Designing a minibinder against a PqqD family protein

The target is a PqqD family protein from Neisseriales.

Target sequence: MTNNLTLTSSVQRKDKDVAETEFENNVILLHIEHGKYYNFNETSSDLWRWLQEVTTGENLAEQLHQKYDCSLAQSQSDVLNFLHELLRADLLIHKS

Starting binder sequence: NNFFESADDPEGVLEEKIKKYGEIIAEIEAKGEEPSPEEKRALEAFQVALKLYRIYKRELKKRQ

Computed backbone of the complex, before any changes:
Amino acid sequence: MTNNLTLTSSVQRKDKDVAETEFENNVILLHIEHGKYYNFNETSSDLWRWLQEVTTGENLAEQLHQKYDCSLAQSQSDVLNFLHELLRADLLIHKS
Amino acid sequence: NNFFESADDPEGVLEEKIKKYGEIIAEIEAKGEEPSPEEKRALEAFQVALKLYRIYKRELKKRQ
Repeated sequence: MTNNLTLTSSVQRKDKDVAETEFENNVILLHIEHGKYYNFNETSSDLWRWLQEVTTGENLAEQLHQKYDCSLAQSQSDVLNFLHELLRADLLIHKS
Repeated sequence: NNFFESADDPEGVLEEKIKKYGEIIAEIEAKGEEPSPEEKRALEAFQVALKLYRIYKRELKKRQ
């Protein structure tokens, strides 16, 4: 990955020119410039909401672990994969 | 990974969803019944999303 995104990297959602609404507690995002529609699942919706402030993958994984009955290791893996997907979709600010 | 579904035509996707839920609600009401809160909220959510998409698309075009 050209950005070297890790669990200790500082990250925040990139929501400039992104319209947001909800359907059945799930986040729906509309990336206006790219013309893309996204329908997030329940856990991804939580992660998106928690990315409103600058944070780290480690912190996000702990939050996910606390809220859902999944291991910290699994939460860290899921978060890192999710952050990579947001980066590919131009929905993540990555500071290192 | 199943973090989210995505599509390339937000306006078309939203128009299809609005049509789907609008038809479901119309059929229920034609029977003299009350649509569920879930069905009403679904239609409203997609209508709001389409309205927002069109507003933001117009605003973005002004900046280009």

All structures and outcomes here are model predictions, so experiments could show different effects on binding.

Round 1. The binder receives N1W and R63N together. N1 only grazes the target's N81, while R63, on the binder's second helix, forms a salt bridge with target D17 and lies near the like-charged K16. By the score, the variant is inferior to the starting design. The model cannot place it confidently on the target. Losing the salt bridge may matter, but the two substitutions cannot be separated.

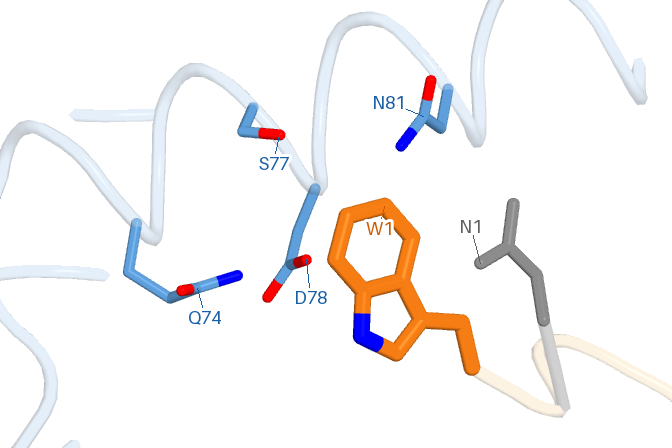
N1W near target Q74, S77, D78 and N81, with the old side chain in gray, the new one in orange and target residues in blue. Only one of the repeated predictions is pictured each time, with dashes for its possible hydrogen bonds; the text goes by what most predictions agree on, which may be fewer bonds.

Round 2. Y56V changes a second-helix tyrosine that rests against the target's V18, A19 and I32. The result is inferior by the score, and its binding position is uncertain. Valine is probably too short to cover this nonpolar patch as the ring does.

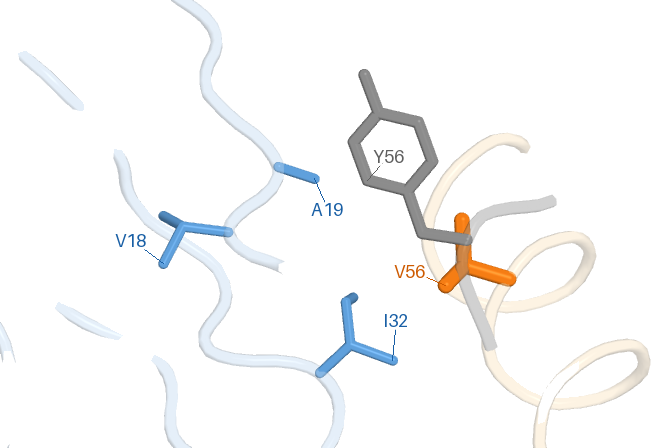
Y56V beside target V18, A19 and I32.

Round 3. A42Y replaces a small second-helix residue lying against target F23. This variant scores as inferior to the starting design, and no reliable arrangement of the complex emerges. Where a methyl group already reaches the target, a tyrosine ring may simply not fit.

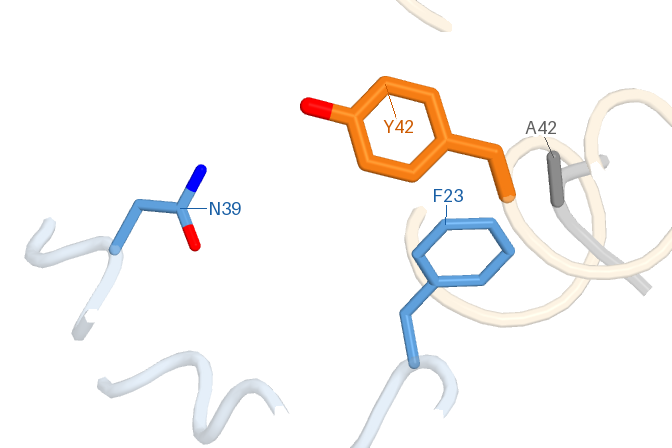
A42Y with target F23 and N39.

Round 4. Y56F removes the hydroxyl from the ring that contacts target V18, A19 and I32. The score is essentially unchanged, so tyrosine stays. Phenylalanine keeps all three contacts, suggesting that the ring does the work and the hydroxyl adds little.

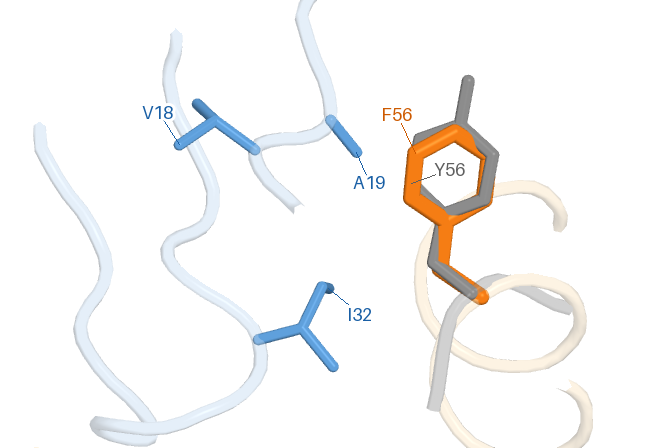
Y56F next to target V18, A19 and I32.

Round 5. A45G removes a second-helix methyl group that brushes target T21 and E22. The variant is superior by the score and becomes the best design so far. G45 retains only a faint contact with T21. Glycine usually destabilizes helices, and the contacts do not explain the gain, though a smaller residue might let this helix settle more comfortably against the target.

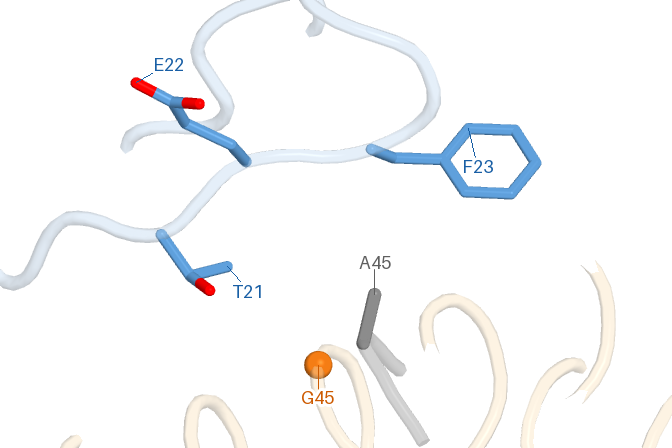
A45G near target T21, E22 and F23.

Round 6. P10Q and A49L are made together. P10, in the binder's first helix, nestles against target G35, K36 and Y37, and A49, in the second, meets target T21. The score rates the pair far inferior to the best design so far, and the model finds no dependable placement. Losing the rigid proline, crowding the surface with leucine, or both could be responsible.

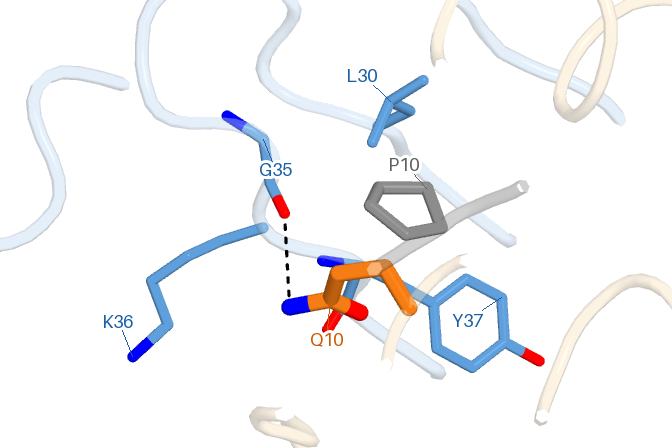
P10Q with target L30, G35, K36 and Y37.

Round 7. R41G and L60Y both alter the second helix. R41 has no consistent contact with the target, whereas L60 leans on target I32 and E33. This design is far superior by the score, and both substitutions are carried forward. G41 also lacks a steady contact, while Y60 keeps I32 and E33 and reaches D17. The broader coverage by the ring is a plausible cause, but neither substitution is tested alone.

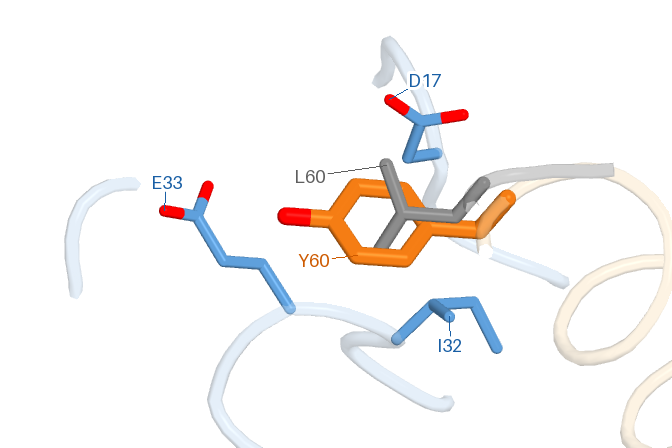
L60Y beside target D17, I32 and E33.

Round 8. V48A shortens a second-helix residue that only skims target T21. The variant scores level with the best design so far and is not kept. A48 makes no steady contact, while binder L52 now meets target A19. Position 48 appears to be peripheral.

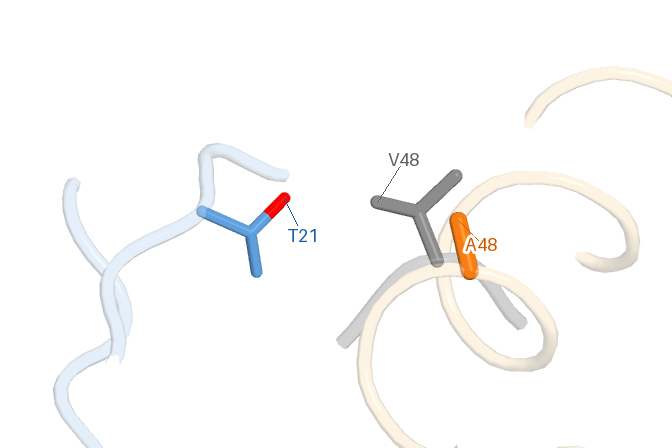
V48A near target T21.

Round 9. Y56I puts a branched aliphatic side chain in place of the ring covering target V18, A19 and I32. By the score it is inferior. I56 holds A19 and I32 but loses V18, although binder L52 picks up A19. Together with the valine and phenylalanine results, this suggests that the patch needs the reach of an aromatic ring as well as nonpolar character.

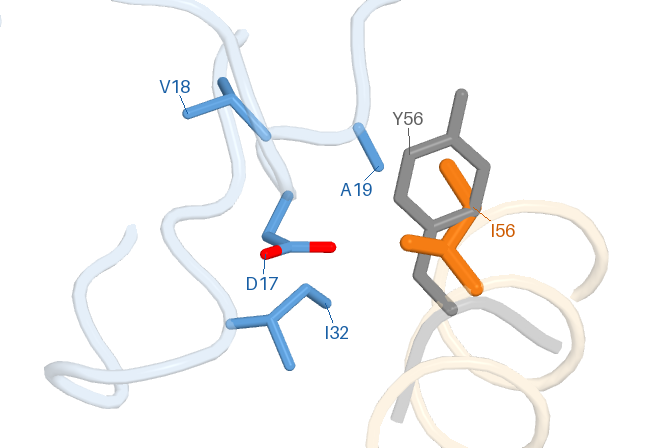
Y56I with target D17, V18, A19 and I32.

Round 10. Y60K places a positive charge where tyrosine contacts target D17, I32 and E33. The outcome is far inferior by the score, with no trustworthy model of the complex. Two acidic neighbors might seem to invite lysine, but both leucine and tyrosine fare better here, probably because they offer I32 a better nonpolar surface.

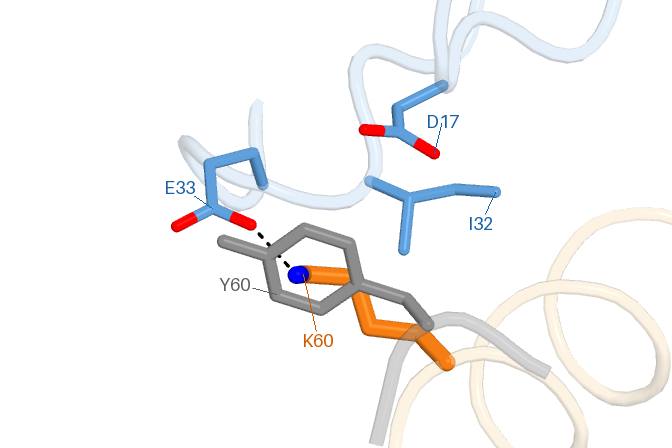
Y60K next to target D17, I32 and E33.

Round 11. F46I replaces a second-helix ring that sits against target F23 and I28. The score marks this design as inferior. I46 touches F23 but no longer I28, and binder L14 loses its contact with target Y37. Isoleucine seems too short to span both partners, and the first helix may shift as a result.

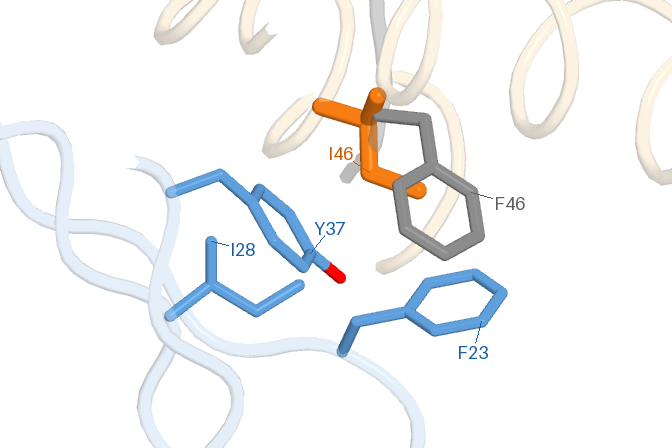
F46I with target F23, I28 and Y37.

Round 12. K17Q changes a first-helix lysine that lies along target Y37. The score hardly moves, and lysine is retained. Q17 has no persistent contact, so the lysine's contact with Y37 appears dispensable.

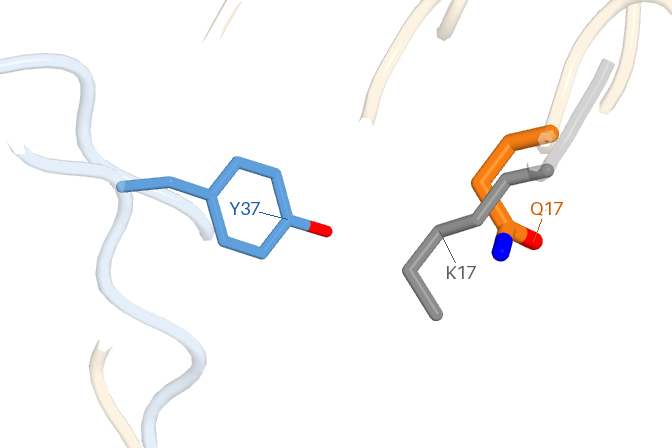
K17Q beside target Y37.

Round 13. D9Q and F46S are combined. D9, in the loop before the first helix, lightly touches target G35, and F46 bridges target F23 and I28. The combination proves far inferior by the score, and the model cannot settle on how it binds. A small polar serine would leave that hydrophobic patch uncovered, consistent with round 11, though D9Q may contribute.

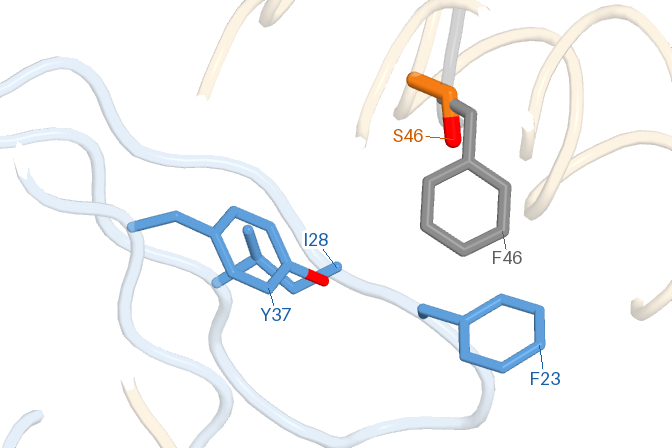
F46S near target F23, I28 and Y37.

Round 14. E5L alters the binder's short strand, where the backbone of E5 hydrogen-bonds to that of target N39. The variant and the best design so far score about equally, so E5 stays. L5 preserves the hydrogen bond, as is reasonable for an interaction that needs no side chain. Binder K17 loses target Y37 and binder F46 loses target I28, without evident cost.

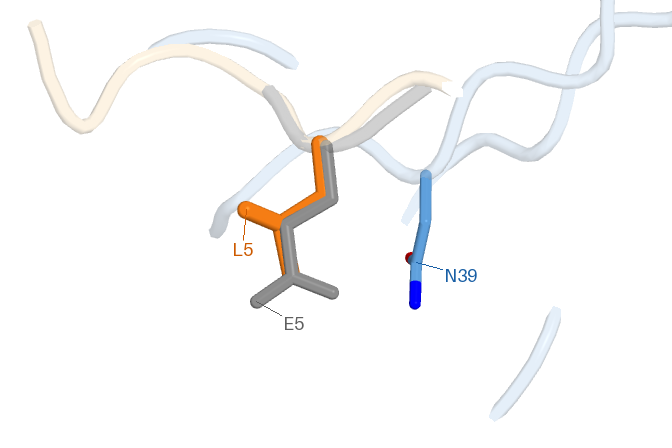
E5L with target N39.

Round 15. Y21Q replaces a first-helix tyrosine in marginal contact with target F23. There is no meaningful change in the score, and the substitution is dropped. Q21 makes no lasting contact, suggesting that this ring matters little. Binder F46 again loses target I28 harmlessly, so that lost contact alone cannot explain round 11.

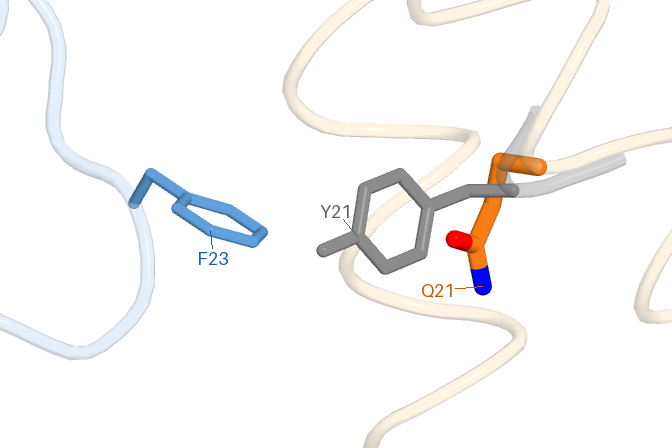
Y21Q near target F23.

Round 16. N1R is paired with A49L. In the best design so far, N1 just reaches target D78 and A49 sits against target T21. By the score, the variant is far inferior. R1 still only grazes D78. L49 contacts T21 and adds A19, but binder L14, K17 and Y53 lose target L30, Y37 and I32, respectively. Leucine may wedge the helices away from the target. It features in round 6 too, which strengthens the suspicion, but is never tested alone.

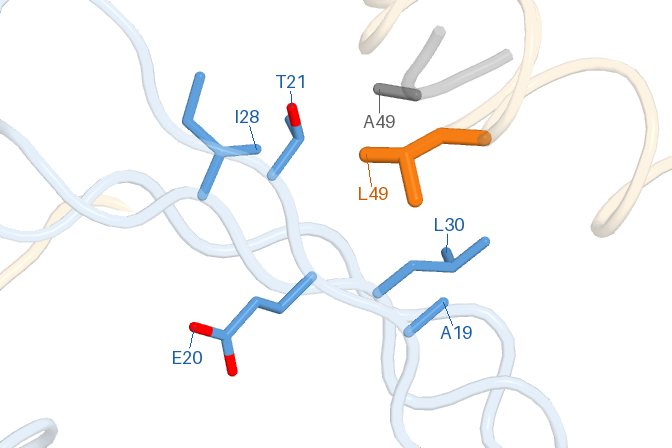
A49L among target A19, E20, T21, I28 and L30.

Round 17. F3M changes a loop residue just before the binder's strand. F3 contacts target D78, N81, F82 and E85, while its backbone hydrogen-bonds to N41 and S44. The design is superior by the score, and M3 is kept. It preserves both hydrogen bonds and the D78 and F82 contacts, exchanging N81 and E85 for close contact with T43 and S44. Binder E5 and D8 also gain packing against target Y37 and K36, respectively. Flexible methionine may fit between the target's helices better than a rigid ring, helping the strand sit closer.

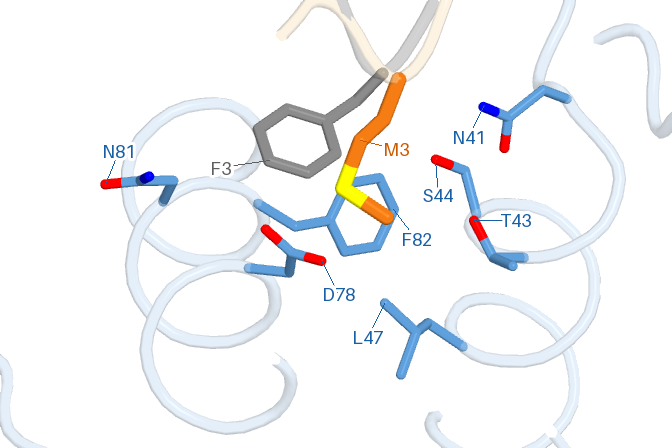
F3M among target N41, T43, S44, L47, D78, N81 and F82.

The best design overall carries F3M, R41G, A45G and L60Y. It is far superior to the start by the score, and its interface is predicted with confidence.

Final binder sequence: NNMFESADDPEGVLEEKIKKYGEIIAEIEAKGEEPSPEEKGALEGFQVALKLYRIYKREYKKRQ

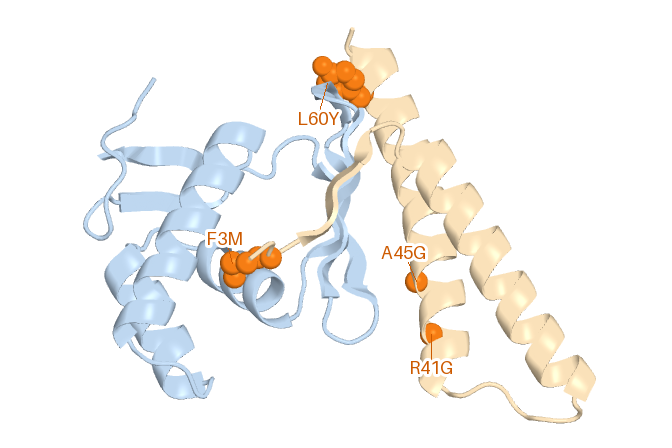
The final complex, with the target in pale blue, the binder in pale orange and side chains that differ from the start as orange spheres.

The predictions favor a binder whose backbone pairs with the target at G35, Y37, N39 and N41, with methionine at binder position 3 reaching toward target T43 and F82. Binder F4 covers target Y38, F40 and F82, while P10, V13 and L14 gather around target Y37, although none of these is varied alone.

On the second helix, the predictions favor phenylalanine at 46 against target F23 and I28, an aromatic ring at 56 over V18, A19 and I32, and a large residue with nonpolar surface at 60, where tyrosine spans D17, I32 and E33. Binder Y53 also covers target L30 and I32, and R63 forms a salt bridge with D17, though their individual value is untested. Small residues are favored at binder positions 42 and 45, and probably 49, while the substitutions tried at 5, 17, 21 and 48 make little difference. The predictions argue against shrinking the rings at 46 and 56, placing lysine at 60, or adding bulk where the helix already lies close to the target.